Researcher: The site poses a problem of mixed charge. Arginines and glutamates sit close together on a mostly helical surface, with threonines, a glycine and a few greasy side chains between them. A binder has to match each charge with its opposite and still fill the space between. The target is an XRE family transcriptional regulator from Corynebacterium, a protein of the DNA-binding, gene-regulating kind.

Target sequence: MKNARECNSGRFLLSLNEIDLVKRRHKISTITELEGITGITRKTWREALATREPKPAVLQALAGLGARPNRVLVADDLQQAVA

The binder is an antibody Fv, numbered sequentially along each chain.

Starting heavy-chain and light-chain sequences: VH: EVQLQQSGAELVRAGSSVKMSCKASGYTFIYRDMNWVKQRPGQGLEWIGYIVPYKDKTKYNEKFKGKTTLTVDKSSSTAYMQLRSLTSEDSAVYFCAREIDTTPYELFDYWGQGTTLTVSS VL: DIQMTQTTSSLSASLGDRVTISCRASQDISRYLNWYQQKPDGTVKLLIYYASRLQSGVPSRFSGSGSGTDYSLTISNLEQEDIATYFCQQTKGDLYTFGGGTKLEIK

Predicted structure:
């Protein structure tokens, strides 16, 4: 039986591409700038960028910077390991 | 080109203070942390602390907190480290090192050439 | 505080050799581990970050590996310019700590 038990894990990750677009639009290059502009700490930004976990505060900050709601998340395709 | 140019060697007496500099060029100074690192002869590297020029915020290794003051002059893109109450244990080479700050990983991507401090009795 | 140990303080090898330098953390550092090179003239540069990622401009004969508490730097096809002292650094904790260094000499 080779049915792909393929259900995606149902997990969404932050889009690093959309975050980069938002940073370029606002001329932000460093994480320290992100803290200064958004009020979200550098630690929180580093965790979000390293893990891509879409924490509510980070999503809200990205929305305030003009991130597109249909582009700010992507499906986690790492778990596409169906048989 | 990113450069960190440190001030020249210092020979000072025990009990006095010294202030050394690290002039940055080739990048936007206020948005990257400046770290300081100590290296005693024949010994490894020891992190002293950092300063965030954008908001004049410092973080110190507790070992150095009463010994060291980190400051910046934003207009000249220069970081300073002052060491007080000098003893022979303070004789070392001191480096400034820039935090990369464009990735979630903390790392020092550019280093100054080092300033040699010799404390005489 | 997280302590970093480089057990080998000095290492001799021949040109063209493959050399491995070890670094051990006193607790899990989750790959938050950098490698720096200090040349004999005292200049320092970053080689490897996040245990295995090669910094821009660093030759591909340098590589890093490890996880948890055990990490290593490997230099393949050793060249004369690789005479240096190599330091690991952890950034998992609030206190950034360095290993004691491994001095590499060409025999």
């Amino acid at each position: 039986m080779k049915n792909a038990r393929e259900c995606n894990s149902g997990r969404f990750l932050l889009s690093l591409n959309e975050i980069d677009l938002v940073k370029r639009r606002h001329k932000i290059s460093t994480i320290t700038e992100l803290e200064g502009i958004t009020g979200i700490t550098r630690k929180t930004w580093r965790e979000a960028l390293a893990t891509r976990e879409p924490k509510p505060a980070v999503l809200q900050a990205l929305a305030g910077l003009g991130a597109r709601p249909n582009r700010v998340l992507v499906a986690d395709d790492l778990q596409q390991a169906v048989a | 080109e990113v450069q960190l140019q440190q001030s020249g060697a210092e020979l000072v007496r025990a009990g006095s203070s010294v202030k050394m500099s690290c002039k940055a060029s080739g990048y936007t100074f206020i948005y990257r942390d400046m770290n300081w690192v100590k290296q005693r002869p024949g010994q490894g590297l020891e992190w002293i602390g950092y300063i965030v020029p954008y908001k004049d915020k410092t973080k110190y290794n507790e070992k150095f907190k009463g010994k060291t003051t980190l400051t910046v002059d934003k207009s000249s893109s220069t970081a300073y480290m002052q060491l007080r109450s000098l003893t022979s244990e303070d004789s070392a080479v001191y480096f400034c090192a820039r935090e990369i700050d464009t990735t979630p990983y903390e790392l020092f991507d550019y280093w100054g050439q080092g300033t040699t401090l010799t404390v005489s009795s | 505080d997280i302590q970093m140990t480089q057990t080998t303080s000095s290492l001799s090898a021949s040109l063209g050799d493959r050399v491995t330098i070890s670094c051990r953390a006193s607790q899990d550092i989750s790959r938050y581990l950098n490698w720096y090179q200090q040349k004999p003239d005292g200049t320092v540069k970053l080689l490897i970050y996040y245990a295995s990622r090669l910094q821009s401009g660093v030759p591909s004969r340098f590589s890093g590996s490890g996880s948890g508490t055990d990490y290593s730097l490997t230099i393949s096809n050793l060249e004369q310019e690789d005479i240096a002292t190599y330091f690991c650094q952890q950034t998992k904790g609030d206190l950034y700590t360095f290993g004691g260094g491994t001095k590499l000499e060409i025999k």

Modeller: Nothing here is measured: the structures are models of target and binder together, and the binding outcomes are predictions drawn from them.

Researcher: Heavy-chain Asp101 sits in CDR-H3. What does the edit D101H do?

Modeller: The mutant is predicted to bind far more weakly, so the starting design remains the best design so far. Asp101 forms a salt bridge with target Arg46, and its side chain hydrogen-bonds to Thr32, both side chain and backbone. Its own backbone pairs with that of target Ile31. With His101 the model settles on no reliable arrangement. A likely reason is that histidine lacks the negative charge that suits Arg46.

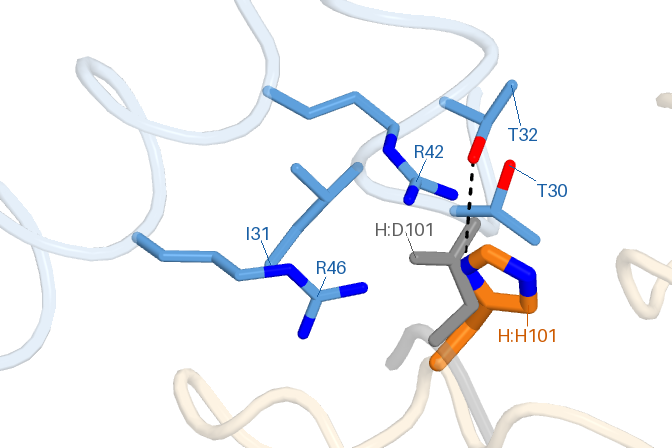
Heavy-chain D101H beside target Thr30, Ile31, Thr32, Arg42 and Arg46, with the old side chain in gray, the new one in orange and the target's residues in blue. Throughout, dashed lines are the polar contacts of just the one model drawn; the description keeps to bonds found in a majority of the models.

Researcher: Over in CDR-H2, what about heavy-chain K55Y?

Modeller: Far weaker binding is predicted for this mutant, and the edit is dropped. Lys55 makes a salt bridge with target Glu35. Tyr55 has no positive charge to replace it, which probably matters here, and its modelled placement is too uncertain to read new contacts from.

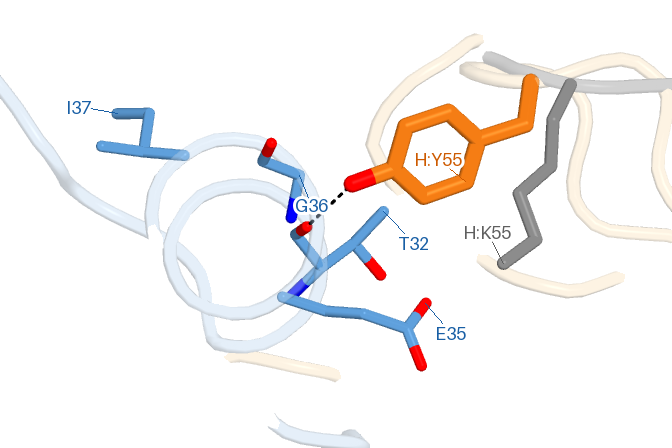
Heavy-chain K55Y near target Thr32, Glu35, Gly36 and Ile37.

Researcher: And Y31K, in CDR-H1 of the heavy-chain?

Modeller: It is predicted to bind more weakly, and the best design so far is unchanged. Tyr31 rests against target Glu33, while its backbone hydrogen-bonds to Thr30. A lysine near a glutamate looks reasonable on charge alone, yet the model gives Lys31 no dependable position. Perhaps the loss of the broad aromatic ring costs more than the charge returns.

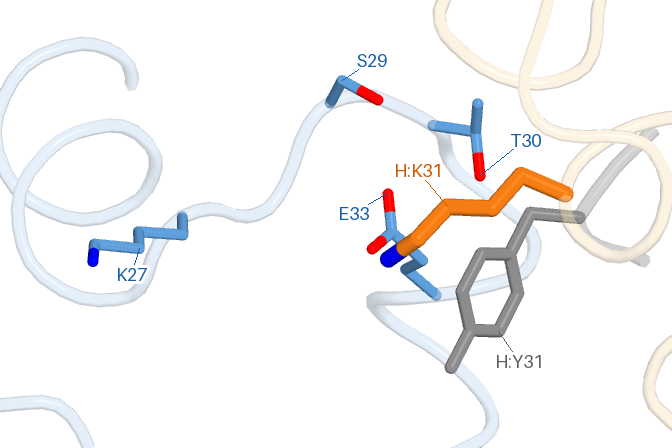
Heavy-chain Y31K, laid onto the earlier design's pose, near target Lys27, Ser29, Thr30 and Glu33.

Researcher: Back at heavy-chain position 101, how does D101Y fare?

Modeller: Again the prediction is far weaker binding, and Asp101 stays. The same salt bridge to target Arg46 and the same hydrogen bonds around Ile31 and Thr32 are at stake. Tyrosine can hydrogen-bond, but it is bulkier and uncharged, so it probably cannot stand in for aspartate. Where Tyr101 would settle is unclear.

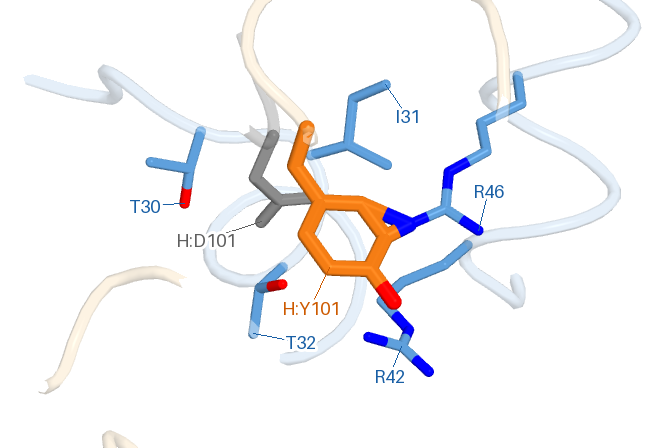
Heavy-chain D101Y near target Thr30, Ile31, Thr32, Arg42 and Arg46.

Researcher: Next to Tyr31 lies heavy-chain Arg32. What follows from R32P?

Modeller: This mutant is predicted to bind more weakly, and it is not carried forward. Arg32 lies against target Thr30. Proline is much smaller and rigid, so it may cover Thr30 less well, though the model of Pro32 is too unsure to show this.

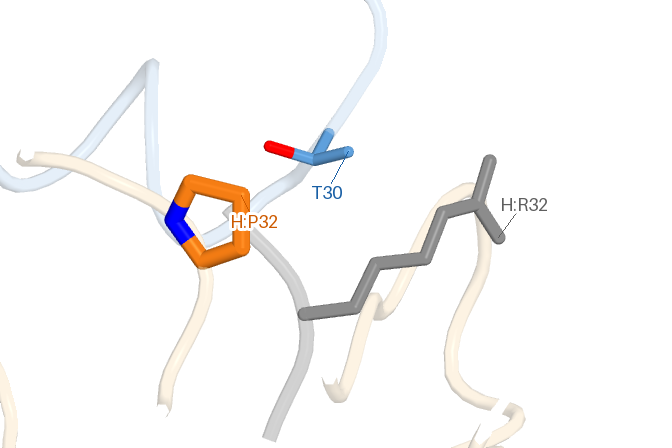
Heavy-chain R32P near target Thr30.

Researcher: What if position 101 of the heavy-chain turns greasy, with D101L?

Modeller: The mutant is predicted to bind far more weakly, so Asp101 is retained. Leucine is closer to aspartate in size than tyrosine is, but it has neither the charge for target Arg46 nor a polar group for Thr32. That is the likeliest reason, although Leu101 has no trustworthy placement.

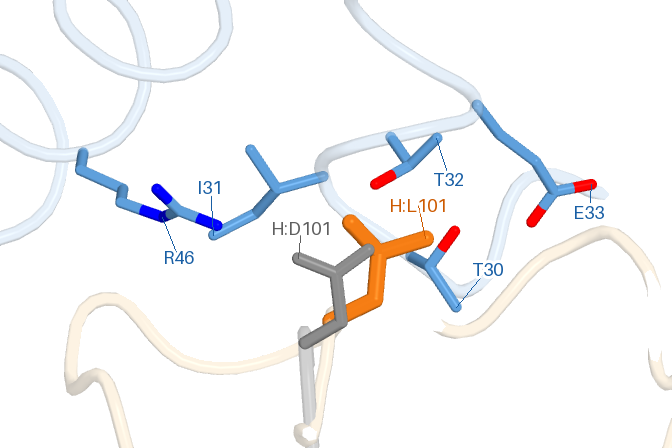
Heavy-chain D101L, laid onto the earlier design's pose, near target Thr30, Ile31, Thr32, Glu33 and Arg46.

Researcher: Further along CDR-H3, what does heavy-chain E106N do?

Modeller: Predicted binding is far weaker, and the edit is set aside. Glu106 both packs against target Arg46 and forms a salt bridge with it. Asparagine is shorter and neutral, so it may lose reach as well as charge. The model leaves the position of Asn106 open.

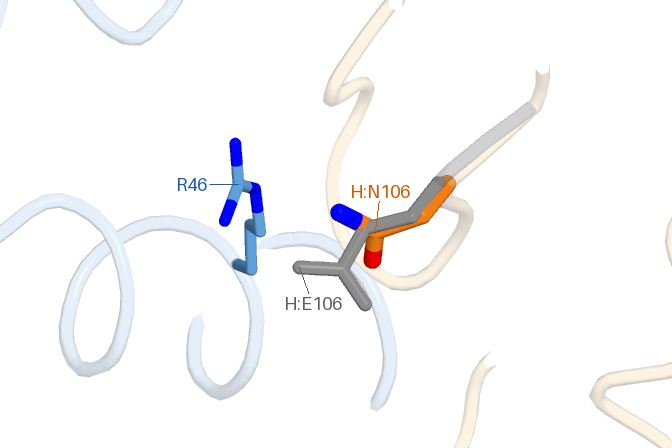
Heavy-chain E106N, laid onto the earlier design's pose, near target Arg46.

Researcher: Does a small polar residue suit heavy-chain position 32, as in R32T?

Modeller: It is predicted to bind more weakly, and Arg32 stays in place. As with proline, the contact at risk is the one with target Thr30. Threonine is also much smaller than arginine, so lost coverage is a plausible cause, but Thr32 of the binder is not placed with confidence.

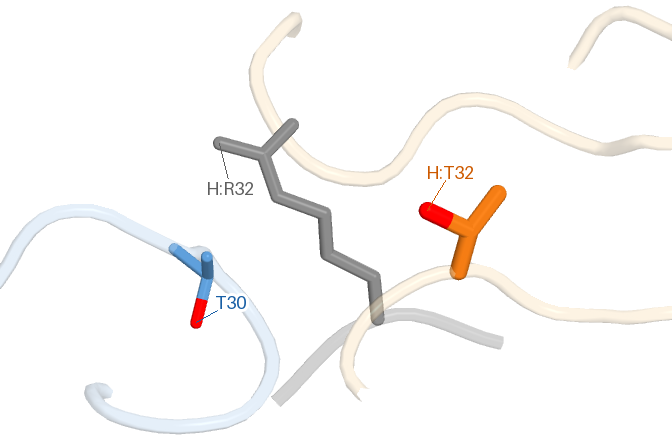
Heavy-chain R32T near target Thr30.

Researcher: Also in CDR-H1, what happens with heavy-chain D33S?

Modeller: Far weaker binding is predicted, and the starting design is still the best design so far. Asp33 forms a salt bridge with target Arg42. Serine is polar but neutral, so it cannot keep that pairing, which probably explains much of the drop. No firm pose emerges for Ser33.

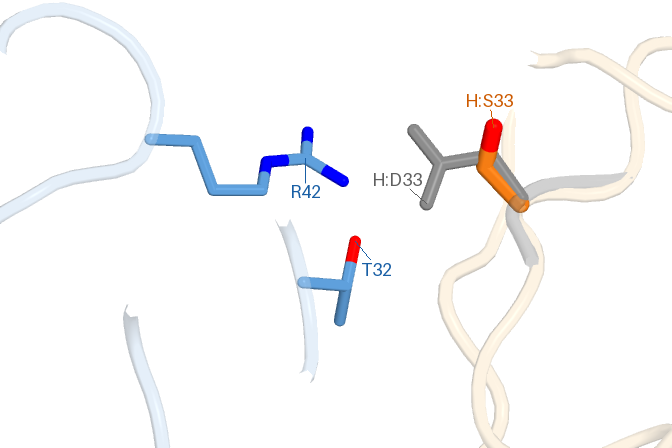
Heavy-chain D33S, laid onto the earlier design's pose, near target Thr32 and Arg42.

Researcher: Turning to the light-chain, what is the effect of Y96F in CDR-L3?

Modeller: The mutant is predicted to bind more tightly and becomes the best design so far. Neither Tyr96 nor Phe96 keeps a steady contact with the target. The edit removes a hydroxyl and leaves the ring, but the contacts do not say why that helps.

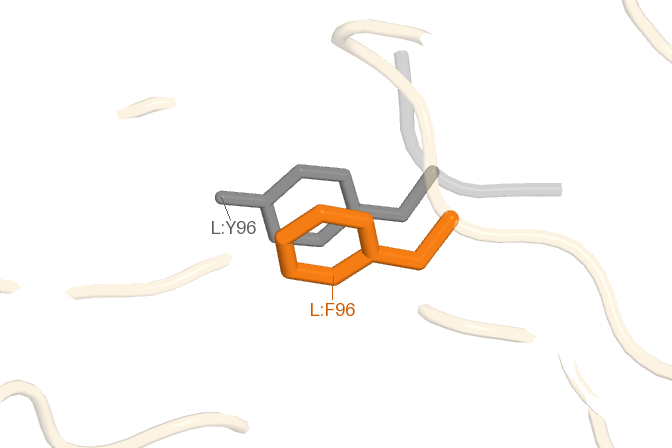
Light-chain Y96F, with no target residue close enough to be drawn.

Researcher: With Phe96 in place, what about heavy-chain K55N?

Modeller: It is predicted to bind far more weakly, so Lys55 remains. The salt bridge with target Glu35 is again what stands to be lost. Asparagine is polar but uncharged and shorter, and like tyrosine it offers no positive charge. Its modelled position is not reliable.

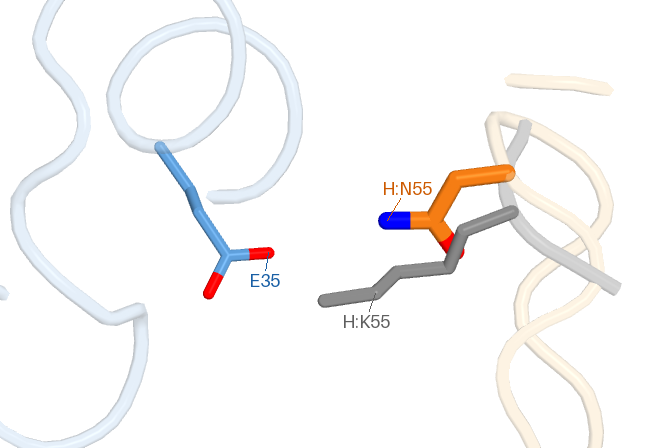
Heavy-chain K55N near target Glu35.

Researcher: Heavy-chain Tyr50 is also in CDR-H2. How does Y50H compare?

Modeller: Predicted binding is about the same, and the edit is not adopted. Tyr50 hydrogen-bonds to target Arg42, whereas His50 makes only a marginal contact with it. That hydrogen bond probably contributes little to the prediction.

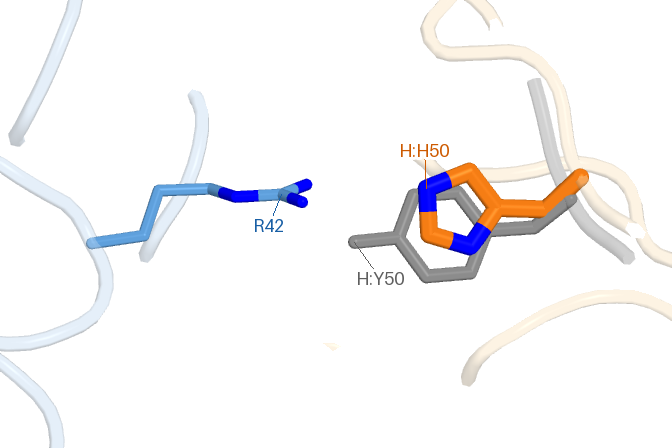
Heavy-chain Y50H near target Arg42.

Researcher: What does Y54M do, in the same heavy-chain loop?

Modeller: This mutant is predicted to bind far more weakly, and Tyr54 is kept. Tyr54 lies over target Thr32 and Gly36 and hydrogen-bonds to Glu35. Methionine is greasy and flexible but has neither ring nor hydroxyl, a likely reason for the loss. The model cannot fix Met54 in place.

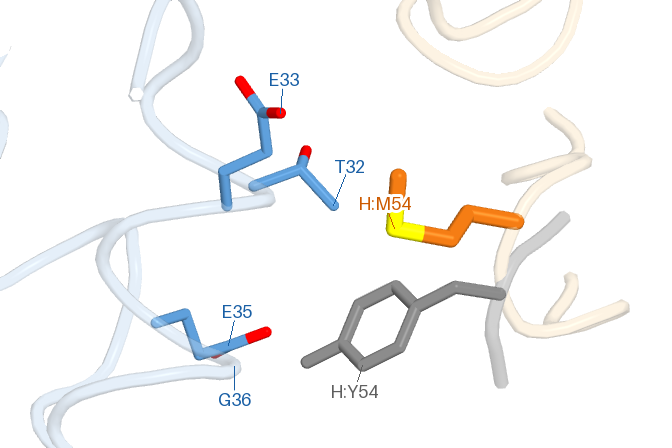
Heavy-chain Y54M near target Thr32, Glu33, Glu35 and Gly36.

Researcher: Heavy-chain position 106 faces target Arg46. What happens when its charge is reversed, with E106R?

Modeller: The mutant is predicted to bind more tightly, and it becomes the best design so far. That is surprising on charge: the salt bridge goes, and Arg106 sits close to two like charges, target Arg42 and Arg46. Tyr31 also stops packing against Thr32, and Tyr50 loses its hydrogen bond to Arg42. What survives is the packing against Arg46, which arginine's length may favor over asparagine's. The contacts do not fully account for the gain.

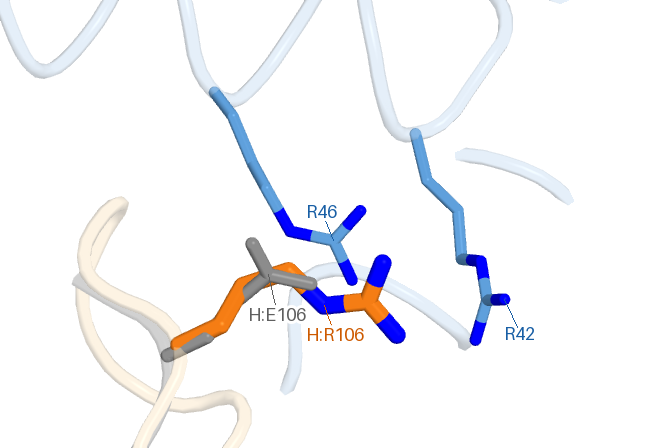
Heavy-chain E106R near target Arg42 and Arg46.

Researcher: And I100D, beside Asp101 in the heavy-chain?

Modeller: It is predicted to bind more tightly and is carried forward as the best design so far. Neither Ile100 nor Asp100 touches the target steadily. Nearby, heavy-chain Glu99 gains a salt bridge with target Arg46, and the Asp101 side chain gains a hydrogen bond to the backbone of Ile31, while the Tyr31 backbone loses its bond to Thr30. An added negative charge may suit this arginine-rich side of the target, but the effect appears to be indirect.

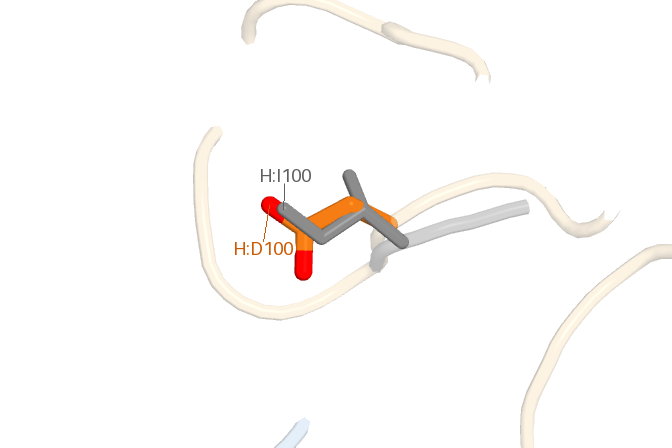
Heavy-chain I100D, with no target residue close enough to be drawn.

Researcher: What does G93N bring in CDR-L3 of the light-chain?

Modeller: No real change is predicted, so Gly93 stays. Neither residue has a steady contact with the target, which fits a neutral result.

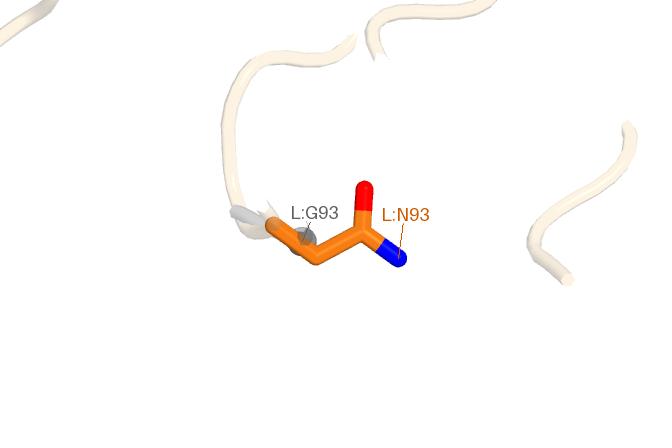
Light-chain G93N, with no target residue close enough to be drawn.

Researcher: Which design stands at the end?

Modeller: The one carrying light-chain Y96F with heavy-chain E106R and I100D. It is predicted to bind far more tightly than the starting design, and its modelled interface is confident.

Final heavy-chain and light-chain sequences: VH: EVQLQQSGAELVRAGSSVKMSCKASGYTFIYRDMNWVKQRPGQGLEWIGYIVPYKDKTKYNEKFKGKTTLTVDKSSSTAYMQLRSLTSEDSAVYFCAREDDTTPYRLFDYWGQGTTLTVSS VL: DIQMTQTTSSLSASLGDRVTISCRASQDISRYLNWYQQKPDGTVKLLIYYASRLQSGVPSRFSGSGSGTDYSLTISNLEQEDIATYFCQQTKGDLFTFGGGTKLEIK

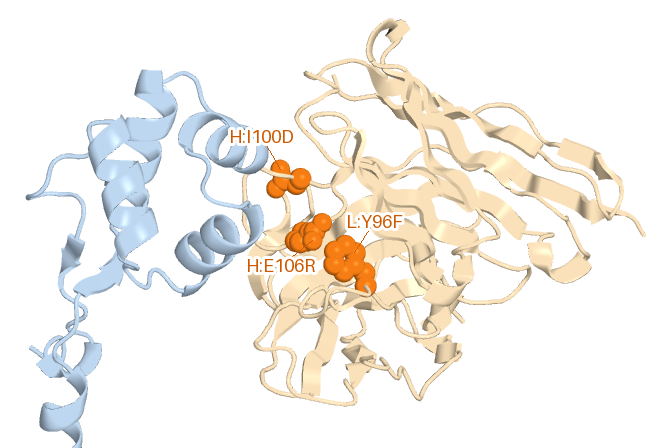
The whole final complex, with the target in pale blue, the binder in pale orange and the side chains that differ from the start as orange spheres.

Researcher: So what does this target want from a binder?

Modeller: The predictions favor a heavy-chain interface built on matched charges. Position 101 wants aspartate for target Arg46 and Thr32: histidine, tyrosine and leucine are all predicted to be far weaker. Position 33 wants a negative charge for Arg42, and position 55 a positive one for Glu35; the neutral replacements tried there do badly.

Shape matters too. Tyrosine is favored at 54, over Thr32 and Gly36, and at 31, beside Thr30 and Glu33. At 32, arginine is preferred to the smaller proline and threonine. Pro104 packs against Arg46, Leu49 and Ala50 throughout, but no edit tests it.

Position 106 warns against judging by charge alone: arginine is favored over glutamate, and asparagine does poorly, so a long side chain seems to help. Asp100 and light-chain Phe96 are favored without steady contacts of their own, so the reasons remain open. Positions 50 and light-chain 93 look tolerant of the single edit tried at each. Above all, avoid neutralizing Asp33, Lys55 or Asp101.